# Designing an antibody Fv against an HMA domain-containing protein

Our target was an HMA domain-containing protein from Methanosarcinales: MVMRTLEIRKIRFLIPHDRIDDVVSRIKEINKALEITVKGDEVQVAGDLRNAKMRKSILKLLWGESYG

The starting Fv, with heavy (H:) and light (L:) chains each numbered sequentially, was: VH: QVQLQQSGAEVMKPGASVKISCKGTGYSVKRAAIEWVKQRPGHGLERIGEIMPLMGNVNYNEKFRGKATFTADKSSKTAYMQLSSLTSEDSAVYYCARGDYLESPMDYWGQGTSVTVSS VL: DVLMTQTPLSLPVSLGDQASISCRSSQSLLDSDGNTDLEWYLQKPGQSPKLLIYKASNRASGVPDRFSGSGSGTDFTLKISRVEAEDLGVYYCFQPYYLPFTFGGGTKLEIK

A model of the two together, with the target as the first chain:
């Protein structure tokens, strides 16, 4: 069995404070395996983002919620 | 309107490092991504990866991981690509181009920076 | 990686001719919303590439209507209804859907 190399990406966005809990919850619904770190308004999403459908769903969500 | 101005041509020795700049005007960094594209003579176009200047997010084609390093200064709207451990295969014209983090088309391109690696 | 195969490699034409350039992807580029992420770029001699078409069929700002893109899934075509001298150069298709994002090998449009 050949182990696959995972592509780990870290993506940081500014999310309004009152939106963070909902955004984090929605990211986890898309992919539970993603690691989410919150520091102030900064939300970092880390993990394997090679899957096109999953990646575009996350980017589209963040497009609608992020500021900066 | 939107303009991307790249740094000038570079002639380098094998094993050296080079840093190419891409200064933008006329656009917001808020949702921008700066793409980097390599063109070797006779080999067409090859996307290296991107940087999102606002937060510094980077994405590399795995082929270029360890070869290329992206940085950005969002206040000056300048993106940088450093190429390390140069070989003759790194001799190319390098372009920067603007997209966004929804992976929109590269609608504005810099003029290109020629890098020549020779002994 | 998704392989983008362009044909022909070289397309000699006379001014005023119609030209047709093919691009085929090794995987379907059709998304769940029914959109297809396929782009066309023109690189004129001595210049940077310039966006012509995005999402298979949408012309970018300032692109003349003699350019049209079509196709879905894996097979795509760029047509030029009447070739003008400023259309000469190398045409690249590009897919921004599967990482890593990849270009086709290029099609050189040139005068007979």
């Amino acid at each position: 069995m050949v182990m696959r190399t995972l592509e780990i990406r870290k993506i940081r966005f500014l999310i309004p404070h009152d939106r963070i809990d909902d955004v984090v919850s929605r990211i986890k619904e898309i992919n539970k395996a993603l690691e989410i770190t919150v520091k102030g308004d900064e939300v970092q999403v880390a993990g394997d983002l090679r899957n096109a459908k999953m990646r575009k769903s996350i980017l589209k969500l963040l497009w609608g919620e992020s500021y900066g | 309107q939107v303009q991307l101005q790249q740094s000038g041509a570079e002639v380098m020795k094998p094993g050296a490092s080079v840093k190419i700049s891409c200064k933008g005007t006329g656009y917001s960094v808020k949702r921008a991504a700066i793409e980097w594209v390599k063109q070797r003579p006779g080999h067409g176009l090859e996307r290296i990866g991107e940087i999102m200047p606002l937060m510094g997010n980077v994405n590399y084609n795995e082929k270029f991981r360890g070869k290329a390093t992206f940085t950005a200064d969002k206040s000056s709207k300048t993106a940088y690509m450093q190429l390390s451990s140069l070989t003759s295969e790194d001799s190319a014209v390098y372009y920067c181009a603007r997209g966004d983090y929804l992976e929109s088309p590269m609608d504005y391109w810099g003029q290109g920076t020629s890098v020549t690696v020779s002994s | 990686d998704v392989l983008m195969t362009q044909t022909p490699l070289s397309l000699p034409v006379s001014l005023g001719d119609q030209a047709s350039i093919s691009c085929r992807s090794s995987q379907s580029l059709l998304d769940s919303d029914g959109n297809t992420d396929l782009e066309w770029y023109l690189q004129k001699p001595g210049q940077s590439p310039k966006l012509l078409i995005y999402k298979a069929s949408n012309r970018a700002s300032g692109v003349p209507d003699r350019f049209s893109g079509s196709g879905s899934g894996t097979d795509f075509t760029l047509k030029i209804s009447r070739v003008e001298a400023e259309d000469l150069g190398v045409y690249y298709c590009f897919q921004p859907y599967y990482l890593p994002f990849t270009f086709g090998g290029g099609t050189k449009l040139e005068i007979k």

No experiment stands behind these structures or outcomes; all are computed predictions.

## Trial 1

H:Asn59→Lys + H:Asp100→Gly + H:Glu103→Asn rendered predicted binding far weaker. H:Glu103 had formed salt bridges with the target's Arg55 and Lys56 (target residues carry no prefix), H:Asn59 had hydrogen-bonded to Arg9, and H:Asp100 had touched Trp63. No reliable pose emerged, but removing acids and adding lysine plausibly clashed with this basic surface.

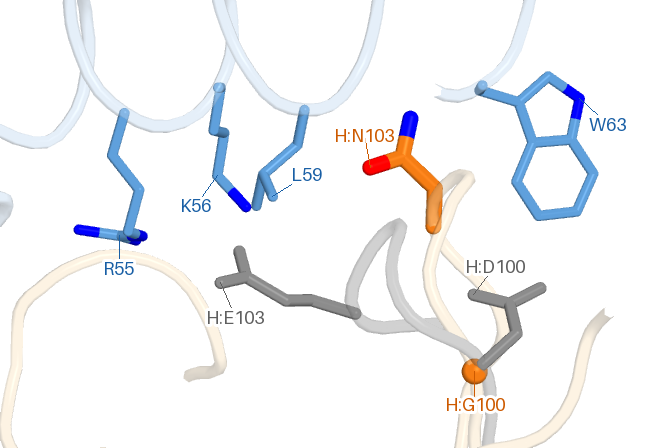
H:Glu103→Asn and H:Asp100→Gly overlaid on the earlier pose near Arg55, Lys56 and Trp63, with old side chains gray, new ones orange and target residues blue. Throughout, dashed lines are the polar contacts of just the one model drawn; the discussion ignores those that don't recur across predictions.

## Trial 2

For H:Leu54→Phe + H:Met55→Asn + H:Tyr101→Trp, the computed consequence was a large loss. H:Leu54 had rested against Gly68, H:Met55 against Arg12, Leu14 and Glu42, and H:Tyr101 against Phe13 and Trp63. Larger rings may have crowded this patch, or asparagine covered it poorly, but the pose was too uncertain to tell.

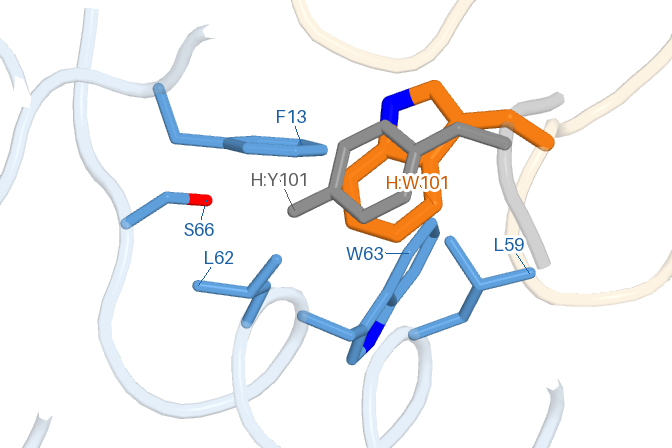
H:Tyr101→Trp overlaid on the earlier pose near Phe13, Trp63 and Ser66.

## Trial 3

H:Met55→Tyr + H:Val58→Ile + H:Asp100→Trp was judged better in predicted binding than the starting design, and became the incumbent. In a shifted pose, H:Tyr55 lay against Arg12, Phe13 and Leu14 and hydrogen-bonded to the Tyr67 backbone, a plausible fit for a ring with a polar tip. H:Ile58 made no lasting contact, and H:Trp100 only grazed Trp63.

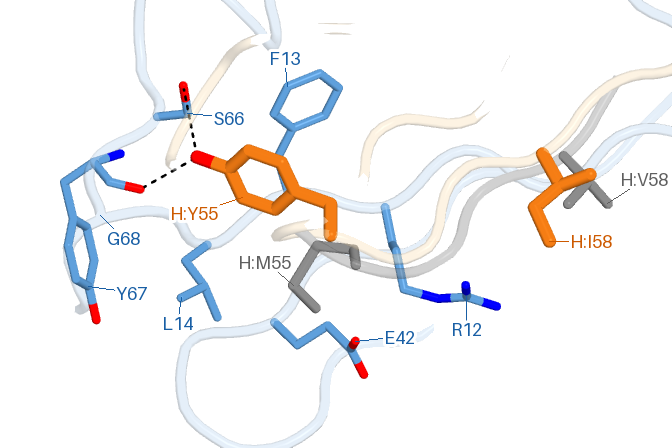
H:Met55→Tyr and H:Val58→Ile, with Arg12, Phe13, Leu14 and Tyr67.

## Trial 4

H:Lys30→Asp + H:Tyr55→Lys + L:Asp37→Gly was predicted to be severely detrimental. H:Lys30 had touched Gly68, and L:Asp37 had brushed Lys56. The variant could not be placed confidently; one suspect was the exchange of an aromatic ring for a positive charge beside Arg12.

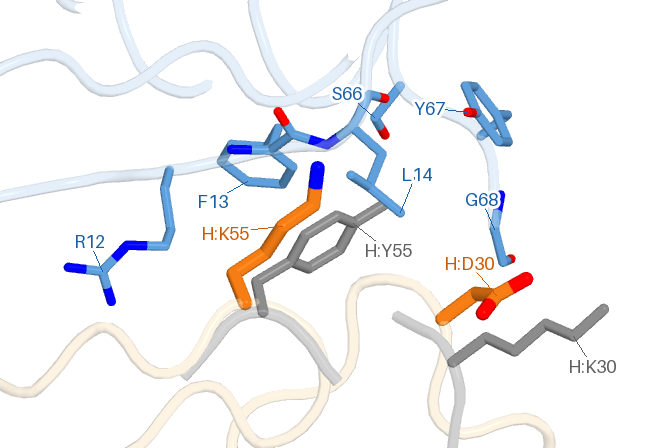
H:Tyr55→Lys and H:Lys30→Asp overlaid on the earlier pose near Arg12, Phe13 and Gly68.

## Trial 5

H:Met52→Leu + L:Pro96→Arg + L:Tyr97→Asn came out far behind the incumbent in the predictions. H:Met52 had contacted Phe13, L:Tyr97 had covered Ala52, and the L:Pro96 backbone had hydrogen-bonded to Lys56. Arginine may have repelled that lysine or reshaped the loop, though no trustworthy pose showed either.

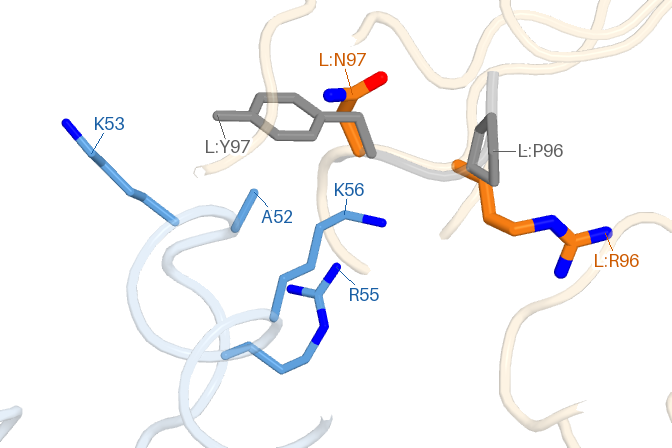
L:Tyr97→Asn and L:Pro96→Arg near Ala52, Arg55 and Lys56.

## Trial 6

In the modelled complex, the L:Tyr98→Glu variant bound about as favorably as the incumbent, and was not kept. Where tyrosine had made no stable contact, glutamate skimmed Arg50, Asn51, Ala52 and Arg55. Gains elsewhere, including an L:Asp37 salt bridge to Lys56, perhaps offset lost heavy-chain packing against Phe13, Trp63 and Gly68.

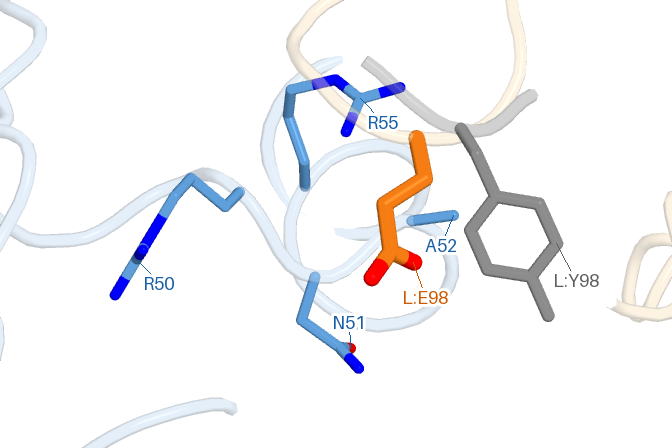
L:Tyr98→Glu beside Arg50, Asn51, Ala52 and Arg55.

## Trial 7

H:Gly56→Glu weakened predicted binding. The glycine backbone had hydrogen-bonded to Arg12, whereas glutamate hardly reached that residue. A nearby arginine thus did not guarantee a salt bridge, and the long side chain may have disturbed the loop.

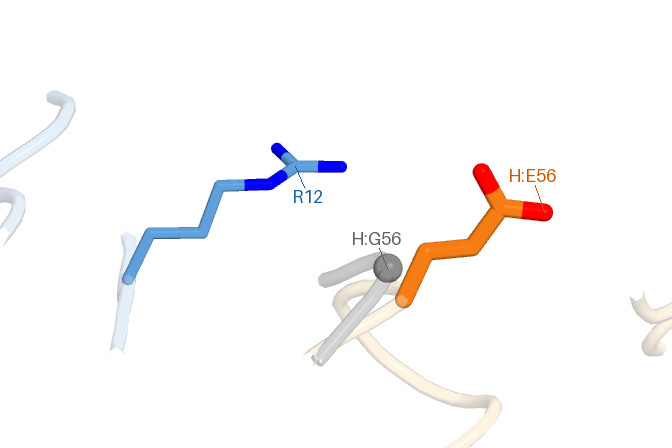
H:Gly56→Glu beside Arg12.

## Trial 8

H:Arg31→Gln + L:Pro96→Asp + L:Phe101→Met brought a computed loss. H:Gln31 still touched Trp63 but lacked arginine's hydrogen bonds to the target backbone, and L:Met101 retained little of the ring's contact with Arg55. As the pose moved, L:Asp96 paired with Arg55 and Lys56 while H:Glu103 let go of them, so the new acid apparently just replaced existing salt bridges.

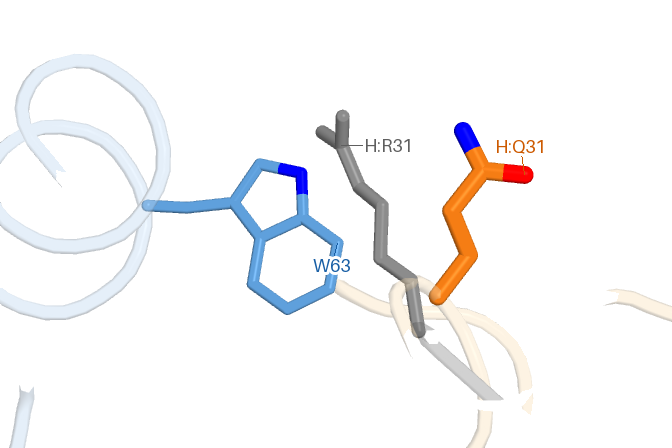
H:Arg31→Gln beside Trp63, with the old binder overlaid on the new pose.

## Trial 9

H:Lys30→Ser + H:Tyr101→Phe + L:Tyr98→Glu was judged better in modelled binding, and became the incumbent. The pose shifted: H:Ser30 gave up lysine's contact with Gly68, the ring at H:101 moved from Trp63 to Ile11, and L:Glu98 settled against Arg50. A more negative binder plausibly suited this basic target, although L:Glu98 alone had been neutral.

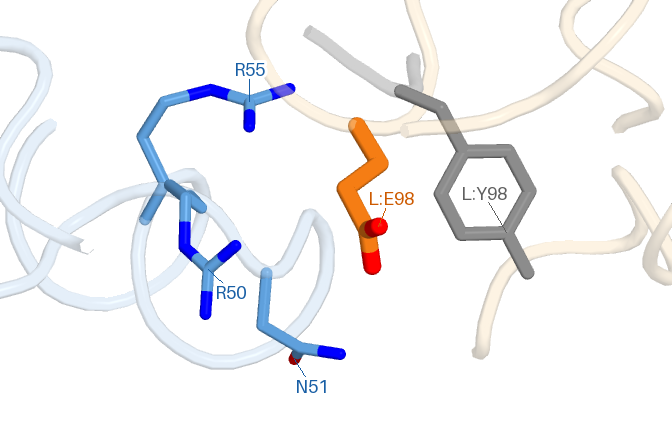
L:Tyr98→Glu near Arg50, Asn51 and Arg55.

## Trial 10

H:Asn57→Glu + H:Asn59→Arg + L:Ser32→Val was predicted to harm binding greatly. The hydrogen bond from H:57 moved from the backbone of Arg12 to that of Lys10, H:Arg59 added contact with Leu6, and L:Val32 largely released Lys53. H:Tyr55 also lost its Arg12 bond and Leu14 packing, suggesting that the loop had slipped along the target's strand.

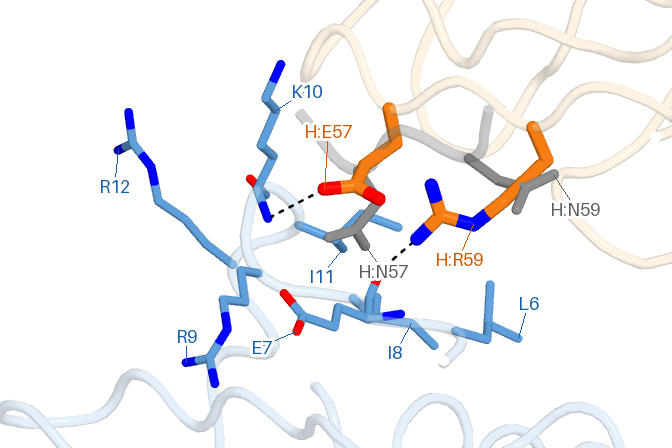
H:Asn57→Glu and H:Asn59→Arg along the target from Leu6 to Arg12.

## Trial 11

L:Tyr97→Gln fell behind the incumbent in the predictions. Both residues touched Ala52 and hydrogen-bonded to Arg55 through their backbone, so the contacts did not explain the loss.

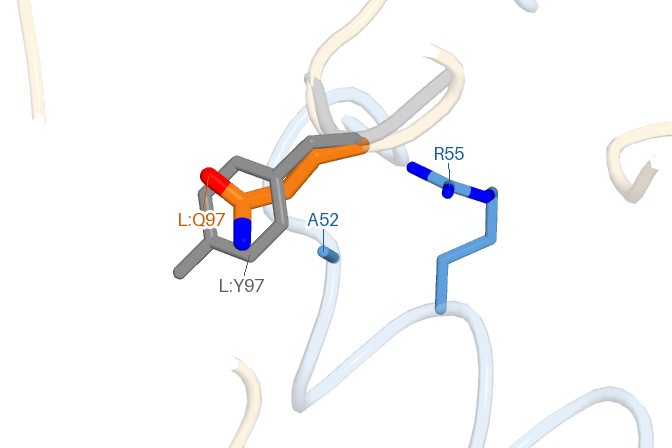
L:Tyr97→Gln beside Ala52 and Arg55.

## Trial 12

The H:Trp100→Asp reversion was modelled to bind far more favorably, and became the incumbent. Neither residue held a steady target contact, so the effect was probably indirect, through loop shape or charge. In the new pose, H:Glu50 formed a salt bridge with Arg55, H:Ser30 reached Trp63, and H:Met52 moved from Trp63 to Leu59.

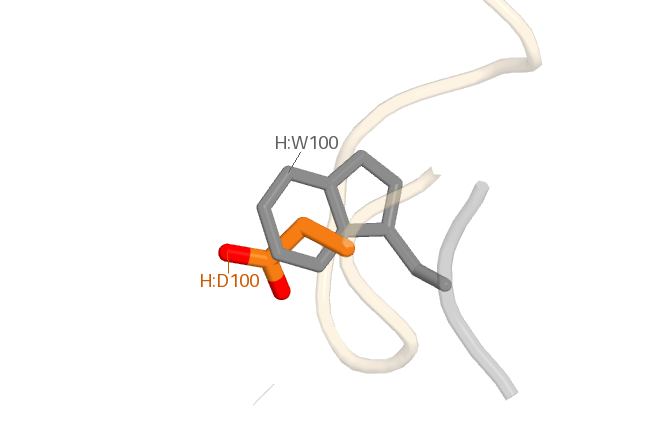
H:Trp100→Asp, with the old binder overlaid on the new pose and no target residue close enough to draw.

## Trial 13

H:Gly56→Ser left predicted binding about the same, and glycine stayed. Neither residue engaged the target steadily in this pose. Serine may have been easier to accommodate than glutamate, although that mutation had been tried in a different pose.

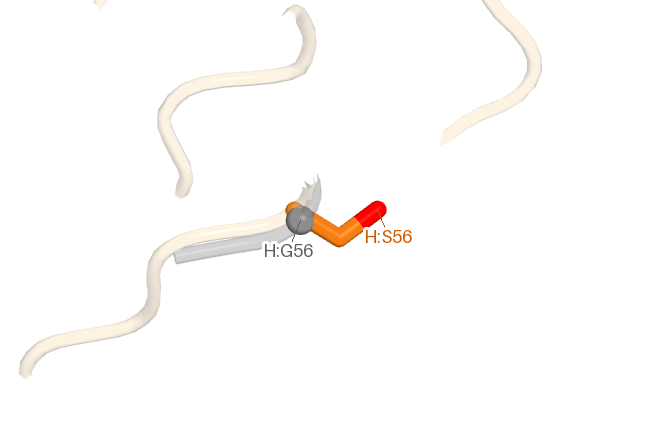
H:Gly56→Ser, with no target residue close enough to draw.

## Trial 14

For H:Tyr55→Thr + L:Pro96→Tyr + L:Tyr97→Ser, the computed result was a large loss. H:Thr55 kept Phe13 but lost Leu14, Ser66 and the backbone bond to Arg12, while both light-chain positions contacted Ala52 as before. The missing heavy-chain ring was a likely contributor, though replacing L:Tyr97 had also hurt on its own.

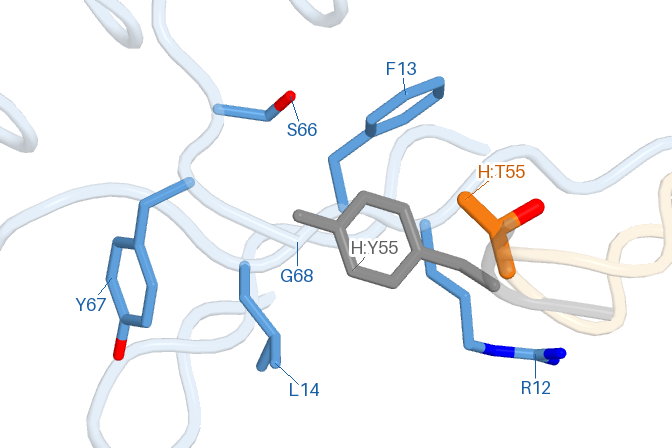
H:Tyr55→Thr near Arg12, Phe13, Leu14 and Ser66.

## Trial 15

H:Ser30→Leu + H:Ala32→Ser + H:Tyr55→Phe was judged worse than the incumbent in predicted binding. H:Leu30 kept Trp63 and added Tyr67, H:Ser32 stayed off the target, and H:Phe55 traded Ser66 for Tyr67. Nearby, H:Leu54 lost Gly68. The tyrosine hydroxyl may have mattered, but so may the extra bulk at H:30.

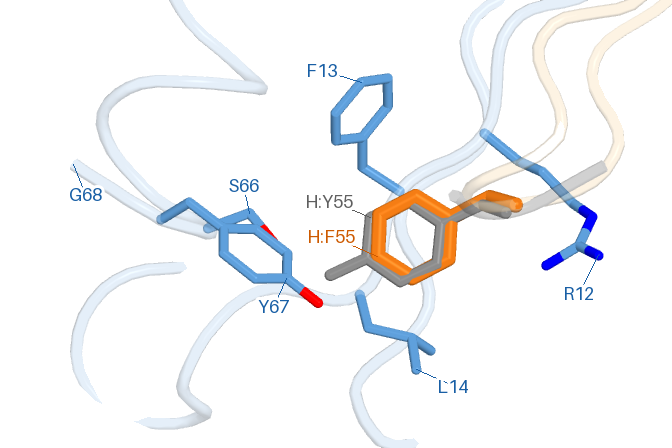
H:Tyr55→Phe near Phe13, Leu14, Ser66 and Tyr67.

## Trial 16

H:Ile58→Val was predicted to be neutral, and isoleucine stayed. It had no persistent contact, and valine merely brushed Lys10. Together with trial 12, this pointed to H:Tyr55 as the useful mutation of trial 3, although it was never tested alone.

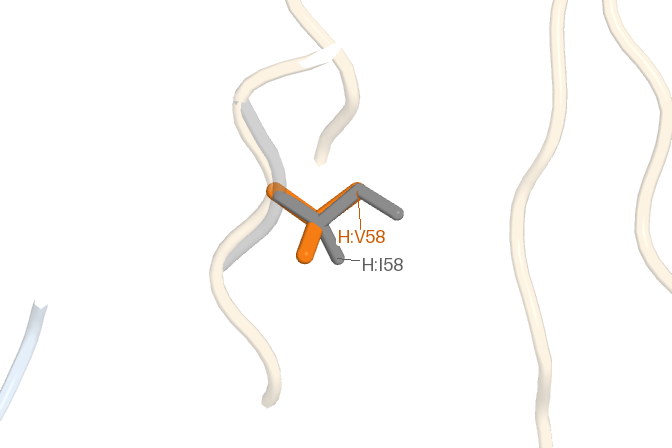
H:Ile58→Val, with no target residue drawn.

## Trial 17

H:Ser30→Thr landed far behind the incumbent in the predictions. Serine had nestled against Trp63, which threonine scarcely reached. The pose shifted, separating H:Glu50 from Arg55, H:Met52 from Leu59 and H:Leu54 from Gly68. One added methyl group apparently upset the wider arrangement, and new contacts elsewhere did not compensate.

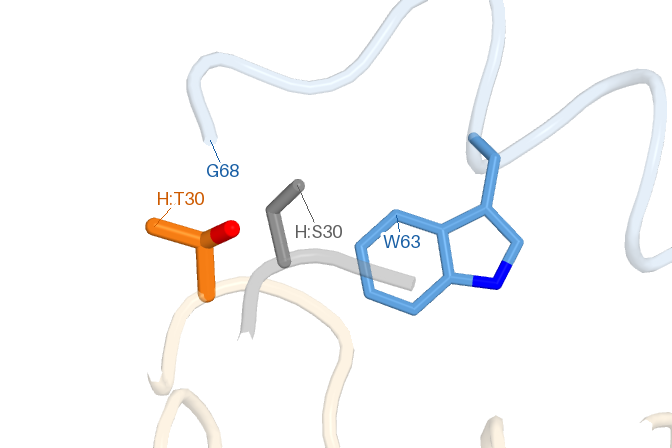
H:Ser30→Thr near Trp63 and Gly68.

## Trial 18

In the modelled complex, the H:Ser30→Glu + H:Phe101→Tyr + L:Leu99→Met variant bound less favorably than the incumbent. H:Glu30 left Trp63, and H:Tyr101 kept Leu59 and Trp63 but lost Phe13, perhaps because a hydroxyl suited that nonpolar patch poorly. L:Met99 preserved leucine's contacts with Arg9 and Arg50, while H:Glu50 switched from Arg55 to Arg9. No single mutation could be blamed.

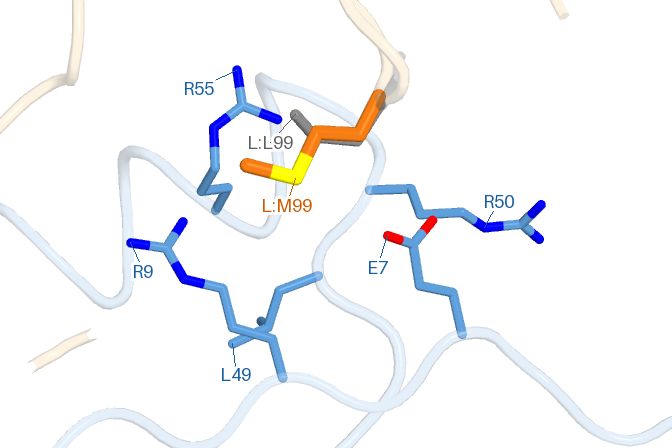
L:Leu99→Met near Arg9, Arg50 and Arg55.

## The resulting design and its lessons

The best design came from trial 12 and was predicted to bind far better than the start. It carried H:Lys30→Ser + H:Met55→Tyr + H:Val58→Ile + H:Tyr101→Phe + L:Tyr98→Glu.

Its sequence was: VH: QVQLQQSGAEVMKPGASVKISCKGTGYSVSRAAIEWVKQRPGHGLERIGEIMPLYGNINYNEKFRGKATFTADKSSKTAYMQLSSLTSEDSAVYYCARGDFLESPMDYWGQGTSVTVSS VL: DVLMTQTPLSLPVSLGDQASISCRSSQSLLDSDGNTDLEWYLQKPGQSPKLLIYKASNRASGVPDRFSGSGSGTDFTLKISRVEAEDLGVYYCFQPYELPFTFGGGTKLEIK

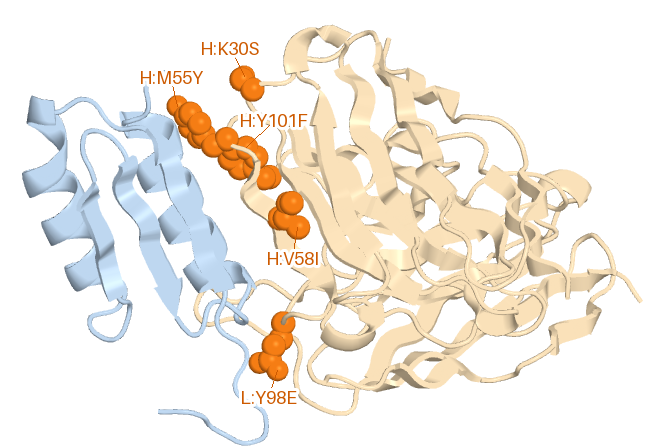
The final complex, with the target pale blue, the binder pale orange and side chains that differ from the start as orange spheres.

So what did this target want? The predictions favored nonpolar cover for its helical face around Leu59 and Trp63, supplied by H:Met52, H:Leu54, H:Phe101 and H:Leu102, with a small serine at H:30. Along the strand, they favored tyrosine at H:55 against Phe13 and Leu14, and H:Asn57 bonded to the Arg12 backbone.

Around that core, they favored acids facing basic residues: H:Glu50 at Arg55, L:Asp33 at Lys53 and L:Glu98 at Arg50. L:Tyr97 and L:Leu99 added backbone bonds to Ala52 and Arg50. Single mutations supported tyrosine over glutamine at L:97 and, strongly, aspartate over tryptophan at H:100.

The predictions argued against threonine at H:30 and glutamate at H:56. Less directly, since those mutations came in groups, they also discouraged removing the ring at H:55 or adding positive charge opposite the target's arginines and lysines.